# Shaping a minibinder for hypoxanthine phosphoribosyltransferase

Let us begin with a phenylalanine. It sits on a strand of our target, hypoxanthine phosphoribosyltransferase from Candidatus Coatesbacteria, offering its aromatic ring right beside a negatively charged aspartate. Everything we say about structure and binding is calculated, and none of it is measured.

Here is the target: MNSNIKIKLALDRDAIHQRVNEMGRDISADFKGKDFLLVGVLKGSVCFIADLMRALEVPYTLDFIGVSTYREGTTPSGRVEITYDLQSNFKDRDLLIVEDIVDTGITLDYLLGQLKVRGAKSIAVATLLNKKERRKIDVKTDYVGFEVENKFYVGYGLDYKGMYRHLPFLATLEN

And here is our starting binder, 78 residues long: KKTKEEVIKEFLEDKILIFEILEKRGILDEVFSEEQMEAFFSYKFYDYFKDKFGEEEAEKQAPEVIKKFRKKFGLKEN

In silico complex, binder last:
């Protein structure tokens, strides 16, 4: 995909802003009184968590985790690795994992399993986009921004080869 | 109510937090290119300031606010 790539608007800035604020209120109501850790799964969640941070009406501790998948040949291997880890002590803490998109569920399942074994008290998941059609592993999605089609999304943290991540809206790449 | 200067100060403190955190973790360059950092910041500034003071005033204030952002993160001046 190169000089013929076209970007088609999928969710404009105002729709995203409204939905993130709604999610912030719902999460705040559910997490009231909890000592919880808000965890951004980088790199894709960066825009979402930056806005969600401001939409939350309860205190929290912010942290980040980086994950990647290895490729074997021309396809993703399904193998997942933590590339940089949480710095906070999360033992016996309630965690809220913030994802940009859940499609296959492979990365999220790996992450949830790792954090559970390492002593998290509870783990909830907030995802901006939920692409159920691509699902391969059943994973929990406690807070969903948008249910989306099986298309390739860029913008608002989601990239294509490092491009588009900064855009204030979500778009699909079209040929 | 709040002055333009107070709004700008709050915006800078508020919206650079994610960049400061990522920088301290040593991963800012992996998340954003310099151009993307500035573009993301600029979009957020325009949205925030435009809603309070109008688009014309946002355009007037943006050069100096973006310059402060560039200086804060050691980005190239242009």
């Amino acid at each position: 995909m190169n000089s013929n790539i076209k970007i088609k608007l999928a969710l404009d800035r105002d729709a995203i802003h409204q939905r993130v604020n709604e999610m912030g209120r719902d999460i705040s109501a559910d997490f009231k009184g909890k000592d919880f850790l808000l965890v951004g799964v980088l790199k894709g969640s960066v825009c979402f968590i930056a806005d969600l941070m401001r939409a939350l009406e309860v205190p929290y501790t912010l942290d980040f985790i980086g994950v990647s998948t290895y490729r074997e040949g021309t396809t993703p291997s399904g193998r997942v690795e933590i590339t940089y880890d949480l710095q906070s002590n999360f033992k016996d803490r309630d965690l809220l994992i913030v994802e940009d998109i859940v499609d296959t569920g492979i990365t999220l399942d790996y992450l949830l399993g790792q954090l559970k074994v390492r002593g998290a008290k509870s783990i909830a998941v907030a995802t901006l986009l939920n692409k159920k059609e691509r699902r391969k592993i059943d994973v929990k999605t406690d807070y969903v921004g948008f249910e989306v089609e099986n298309k390739f999304y860029v913008g608002y943290g989601l990239d294509y080869k490092g491009m588009y991540r900064h855009l204030p809206f979500l778009a699909t790449l079209e040929n | 109510k709040k002055t333009k200067e107070e709004v700008i100060k709050e915006f800078l403190e508020d919206k650079i937090l994610i960049f400061e955190i990522l920088e301290k973790r040593g991963i800012l360059d992996e998340v954003f290119s310099e151009e993307q950092m500035e573009a993301f910041f600029s979009y957020k500034f325009y949205d925030y300031f435009k809603d309070k003071f109008g688009e014309e005033e946002a355009e007037k204030q943006a050069p100096e606010v973006i310059k402060k952002f560039r200086k804060k993160f050691g980005l190239k001046e242009n």

That phenylalanine is the target's Phe64. The binder's first helix lies across it and the target's helical Ala50, Met53 and Arg54. The second helix reaches target Lys43, Val46 and Tyr84, and the third runs past target Cys47, His166 and Arg13. A script chooses the mutations, and we compare each variant with the parent sequence, the best design up to that point.

## 1. p.Lys15Phe

This variant is predicted to bind better. In the binder's first helix, Lys15 only grazes target Arg54, whereas phenylalanine rests against target Ala50. A nonpolar ring probably suits that small methyl group, and it removes a positive charge near the arginine. Binder Leu17 also shifts from target Met53 to Leu62. Phe15 enters the parent sequence.

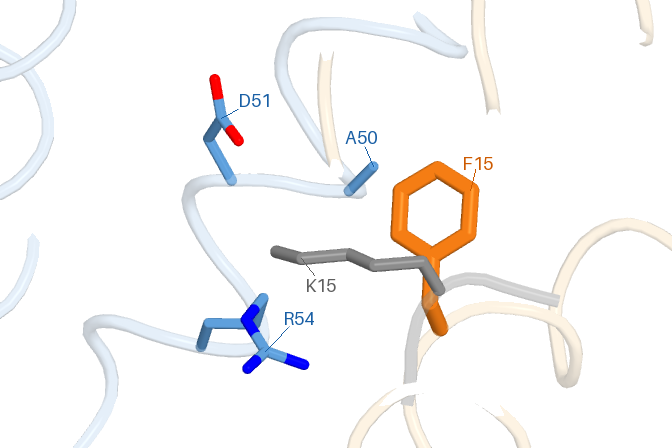
Binder p.Lys15Phe near target Ala50, Asp51 and Arg54, with the old side chain gray, the new one orange and target residues blue. Each close-up shows one of several predicted models, with close polar atoms joined by dashes; the description keeps to bonds found in a majority of the models.

## 2. p.Ile21Lys

Predicted affinity falls sharply. Binder Ile21, also in the first helix, lies against target Leu62 and Phe64. With lysine there, the model finds no reliable placement for the binder, plausibly because burying a charge against these greasy side chains is costly. We keep isoleucine.

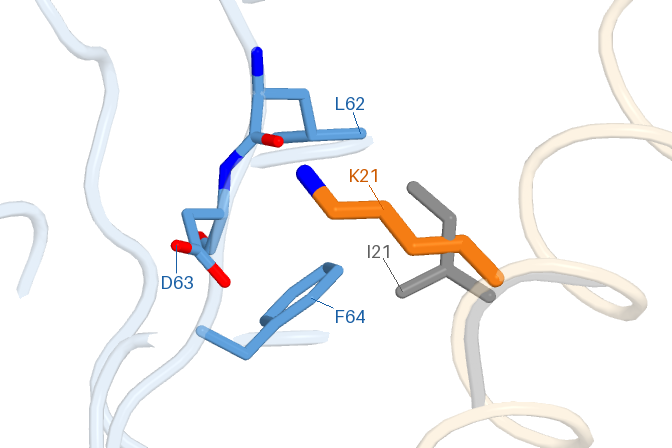
Binder p.Ile21Lys, overlaid on the parent's pose, beside target Leu62, Asp63 and Phe64.

## 3. p.Val31Ile + p.Ala39Glu

Together, these raise predicted affinity. In the binder's second helix, Ile31 preserves valine's contacts with target Lys43 and Val46 and its backbone hydrogen bond to target Arg165. In the third helix, Ala39 hardly reaches target His166, but glutamate leans on it and forms a hydrogen bond. That bond is an attractive explanation, though we cannot separate the mutations. Both carry forward.

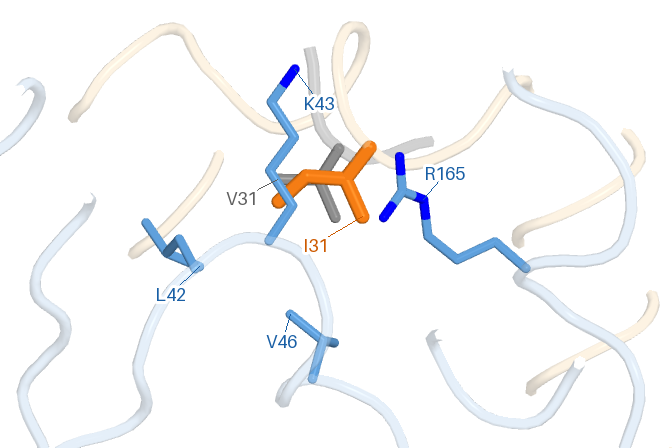
Binder p.Val31Ile with target Leu42, Lys43, Val46 and Arg165.

## 4. p.Phe15Tyr + p.Phe32Trp + p.Phe40Leu

This variant is predicted to bind much worse. Binder Tyr15 touches target Ala50, which phenylalanine only brushes in the current parent. In the binder's loop, Trp32 retains target Val46 and Arg165 but loses His166. In the third helix, Leu40 retains target Cys47 and His166 but loses Ala50. Changing these shapes may spoil a close fit, but no single culprit emerges. The phenylalanines stay.

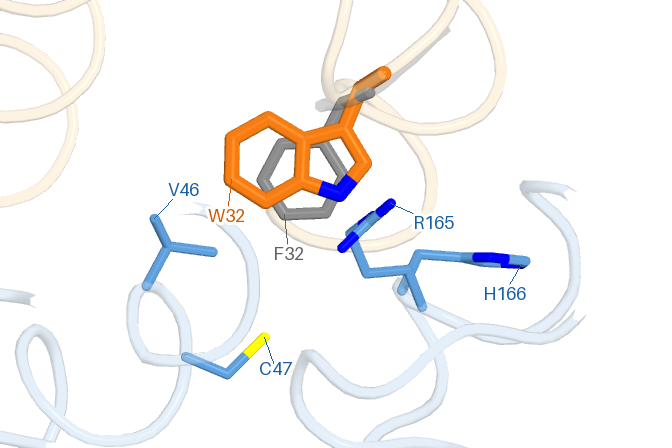
Binder p.Phe32Trp with target Val46, Cys47, Arg165 and His166.

## 5. p.Arg25Lys + p.Ile27Val

Here predicted affinity rises. Binder Arg25, in the first helix, forms a salt bridge with target Asp63, hydrogen-bonds to the Phe64 backbone and touches Gln87. Lysine keeps both bonds, trades Gln87 for close contact with Phe64, and adds a hydrogen bond to the backbone of target Asp85. Its compact charged tip may fit better among these oxygens. Binder Val27, in the second helix, meets target Leu42 and Tyr84 just as isoleucine does. We adopt both, with the credit undivided.

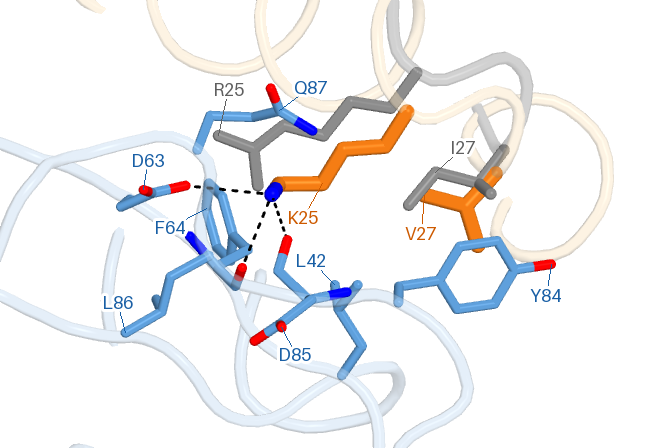
Binder p.Arg25Lys + p.Ile27Val among target Leu42, Asp63, Phe64 and Tyr84 through Gln87.

## 6. p.Leu17Glu + p.Ile18Val + p.Phe40Trp

Predicted affinity is essentially unchanged. In the binder's first helix, Glu17 still touches target Leu62, while the smaller Val18 keeps target Met53 but lets go of Ala50 and Phe64. Binder Trp40 keeps target Cys47 and exchanges Val46 for Ala50 and His166. Gains and losses may cancel, and the parent sequence stands.

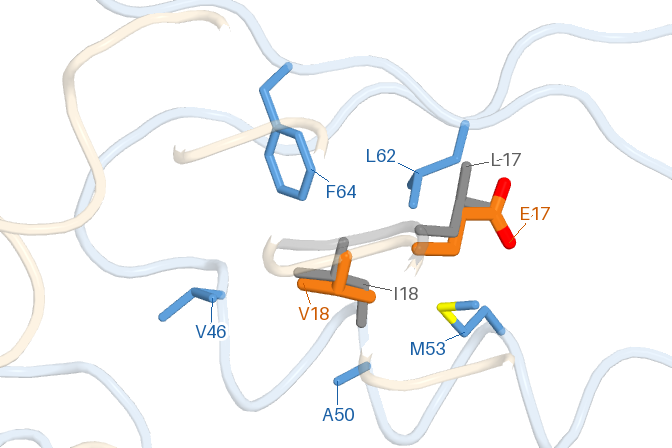
Binder p.Ile18Val + p.Leu17Glu facing target Val46, Ala50, Met53, Leu62 and Phe64.

## 7. p.Lys25Glu

Reversing this charge lowers predicted affinity steeply. Recall that binder Lys25 bonds to target Asp63 and the backbone of Phe64 and Asp85. Glutamate cannot donate those hydrogen bonds and would probably repel the aspartate. No dependable bound arrangement emerges, so lysine remains.

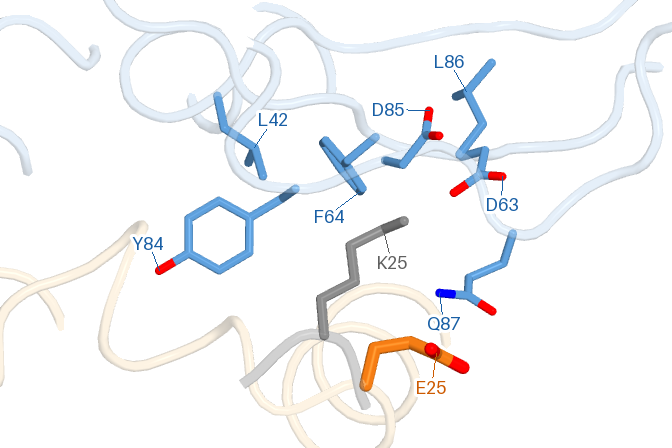
Binder p.Lys25Glu, superimposed on the parent's pose, near target Asp63, Phe64 and Asp85.

## 8. p.Ile18Val + p.Phe40Trp + p.Lys44Ser

This combination is predicted to bind about as well as the parent. Binder Val18 holds target Met53 and Phe64 but not Ala50, and Trp40 adds target Ala50 and His166 to Val46 and Cys47. In the binder's third helix, Lys44 has a salt bridge to target Asp51 and a hydrogen bond to the Cys47 backbone. Serine gives these up, merely skimming target Arg13, Asp51 and Arg54. The bridge seems dispensable in this setting, but we adopt nothing.

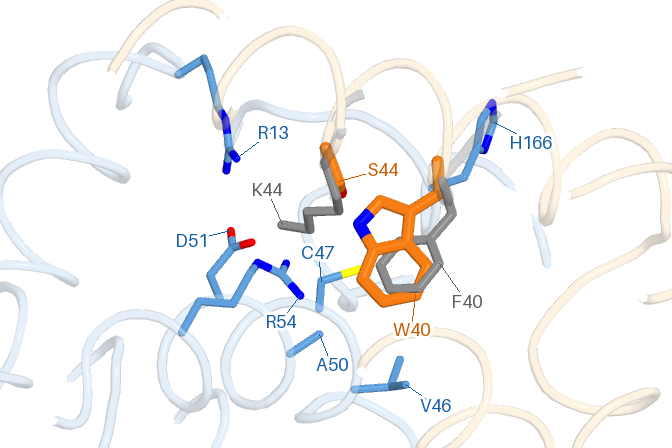
Binder p.Phe40Trp + p.Lys44Ser near target Val46, Cys47, Ala50, Asp51, Arg54 and His166.

## 9. p.Ile18Val + p.Phe40Trp

Again, predicted affinity holds steady. Binder Val18 releases target Ala50, while binder Trp40 picks it up along with target His166. Perhaps the larger ring compensates for the smaller side chain. The outcome is the same with lysine or serine at binder position 44, and the parent sequence stays.

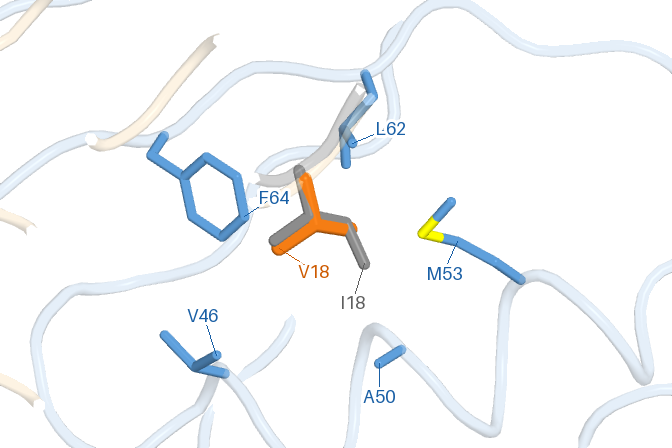
Binder p.Ile18Val facing target Val46, Ala50, Met53, Leu62 and Phe64.

## 10. p.Lys25Ala + p.Phe40Trp

This pair is predicted to bind worse. Binder Ala25 touches target Tyr84 but cannot make lysine's salt bridge or hydrogen bonds, and binder Ile18 and Leu22 lose target Phe64. Trp40 adds target Ala50. The missing polar bonds are a likely cost, although tryptophan may contribute. Neither mutation is kept.

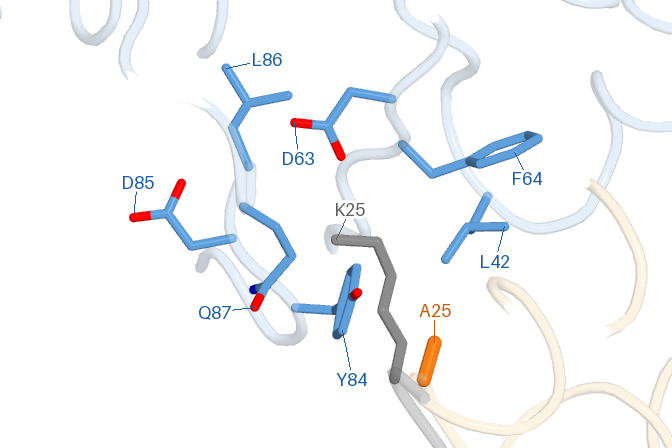
Binder p.Lys25Ala near target Asp63, Phe64, Tyr84 and Asp85.

## 11. p.Ile18Val + p.Lys44Ser + p.Tyr46Phe

Predicted affinity rises with this set. Binder Val18 keeps target Met53 and Phe64, and binder Phe15 takes up the Ala50 contact it leaves. Ser44 replaces lysine's bonds with a hydrogen bond to target Asp51. In the binder's third helix, Phe46, like tyrosine, scarcely reaches target Arg13. Binder Ile31 and Phe32 gain target Val46 and Cys47, respectively, so the smaller side chains may let the surfaces settle together. We cannot credit one mutation, and all three join the parent sequence.

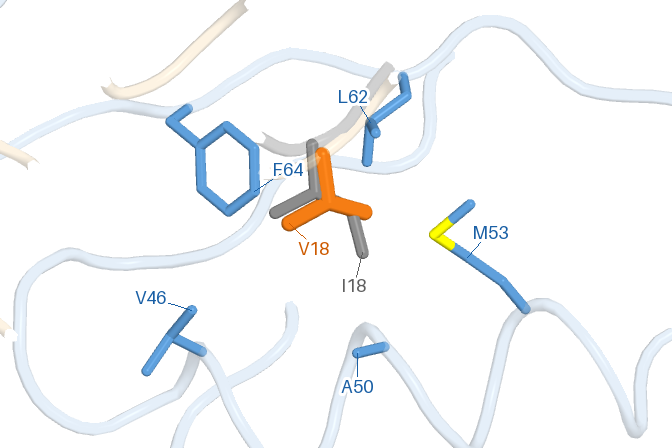
Binder p.Ile18Val with target Val46, Ala50, Met53, Leu62 and Phe64.

## 12. p.Phe40Trp

On its own, this mutation is predicted to bind worse. Binder Phe40 now touches target Cys47 and Ala50, and tryptophan adds Val46 and His166. But look at the neighbours: binder Asp14 loses close contact with target Arg54, Phe15 with Ala50, and Phe32 with Cys47. In this parent, the bigger ring seems to gain contacts at their expense. We keep phenylalanine.

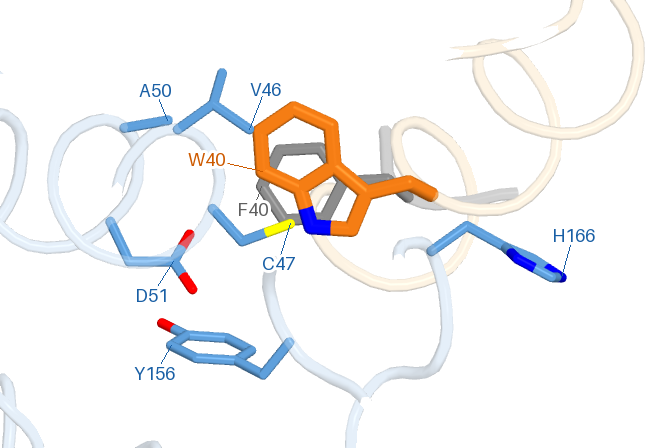
Binder p.Phe40Trp among target Val46, Cys47, Ala50, Asp51, Tyr156 and His166.

## 13. p.Glu77Gln

Predicted affinity shows no real change. Position 77 lies in the binder's tail, where neither side chain makes lasting contact with the target, so its charge probably matters little. Glutamate stays.

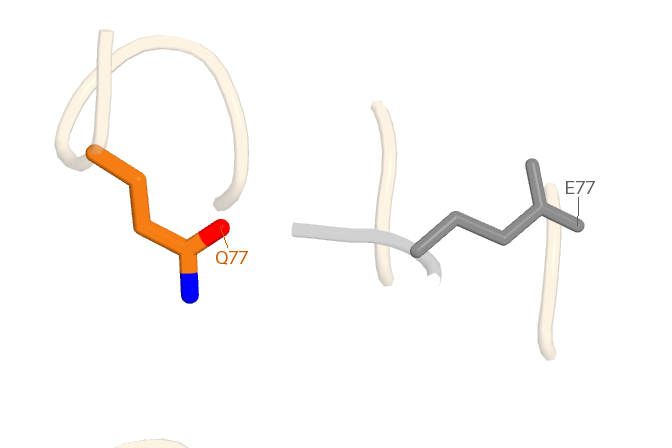
Binder p.Glu77Gln, with the old binder laid onto the new pose and no target residue close enough to draw.

## 14. p.Lys1Met + p.Glu13Lys + p.Phe40Trp

Predicted affinity falls. Binder positions 1, at the chain's start, and 13, in the first helix, have no persistent target contact before or after. Trp40 adds target Val46, but binder Phe15 moves from target Ala50 to Arg54, and binder Asp14 loses its salt bridge to that arginine. This echoes variant 12, suggesting tryptophan is again involved. We leave the parent sequence alone.

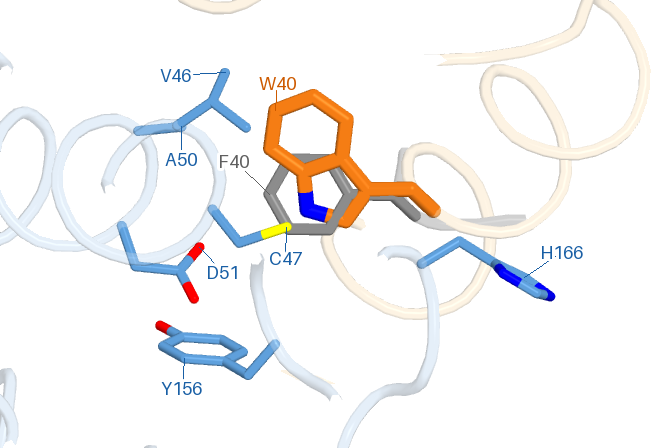
Binder p.Phe40Trp beside target Val46, Cys47, Ala50, Asp51, Tyr156 and His166.

## 15. p.Val7Ala + p.Asp51Met

This variant is predicted to bind far worse, and its position on the target becomes uncertain. The binder's Asp51, in the third helix, hydrogen-bonds to target His17 and Asn21, a role methionine is poorly equipped for. Binder Val7, in the first helix, has no stable target contact, but shortening it could loosen the binder's own fold. Either mutation could be responsible, and we drop both.

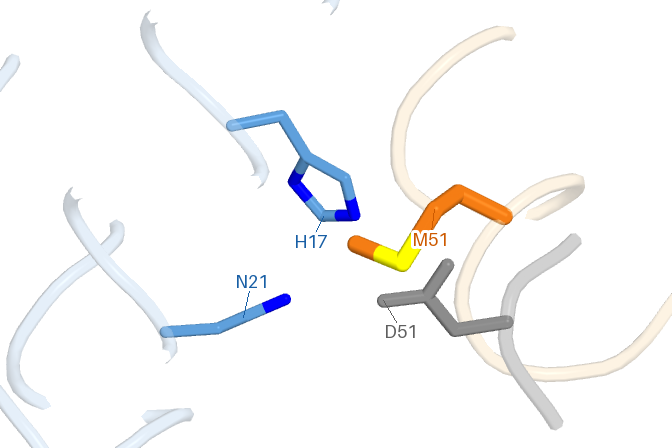
Binder p.Asp51Met, overlaid on the parent's pose, next to target His17 and Asn21.

## 16. p.Val7Ala + p.Lys25Arg + p.Phe49Tyr

Predicted affinity drops a long way. Binder Arg25 keeps the salt bridge to target Asp63 and touches Gln87, but loses lysine's backbone hydrogen bonds. Binder Val27 loses target Leu42, and Ile31 loses target Val46 and Arg165. Binder positions 7 and 49, the latter in the third helix, stay clear of the target. Arginine is present in earlier parents, so it may not explain the whole drop, and Ala7, shared with variant 15, is also suspect. None carries forward.

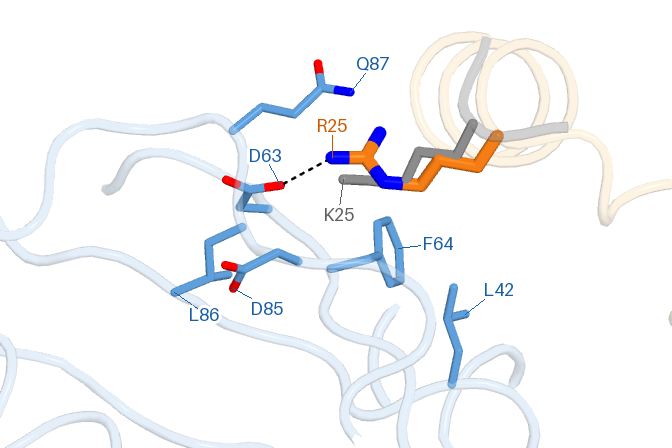
Binder p.Lys25Arg near target Asp63, Phe64, Asp85 and Gln87.

## What the target wants

Our best design is variant 11, predicted to bind far better than the start, with a confidently modelled interface.

Its sequence is: KKTKEEVIKEFLEDFILVFEILEKKGVLDEIFSEEQMEEFFSYSFFDYFKDKFGEEEAEKQAPEVIKKFRKKFGLKEN

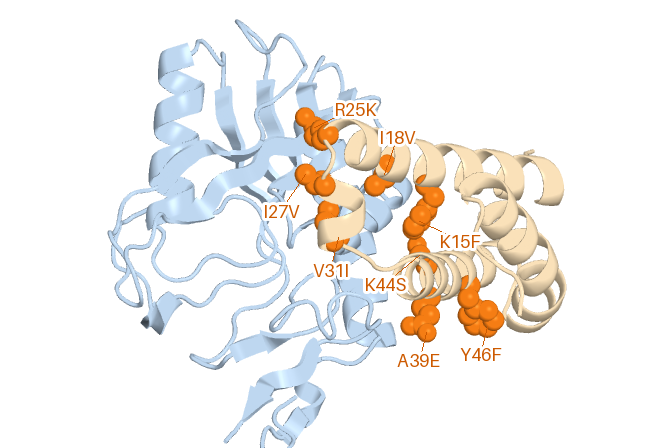
The whole final complex, with the target pale blue, the binder pale orange and side chains that differ from the start as orange spheres.

The predictions favor nonpolar side chains at binder positions 18, 21 and 22 around target Phe64, and at 27 and 31 against target Leu42, Tyr84 and Val46. They favor phenylalanine at binder positions 15, 32 and 40, covering target Val46, Cys47 and Ala50.

Around that nonpolar centre, they favor binder Lys25 for target Asp63 and the nearby backbone. The best design also pairs binder Asp14, Glu30 and Asp47 with target Arg54, Lys43 and Arg13, respectively. Binder Glu39 hydrogen-bonds to target His166, Ser44 to target Asp51, and the binder's own Asp51 to target His17 and Asn21, though none of these residues is tested alone.

The predictions argue against lysine at binder position 21, a negative charge at 25 and, in the final setting, tryptophan at 40. They also suggest caution in shortening binder Val7, even though it lies outside the interface.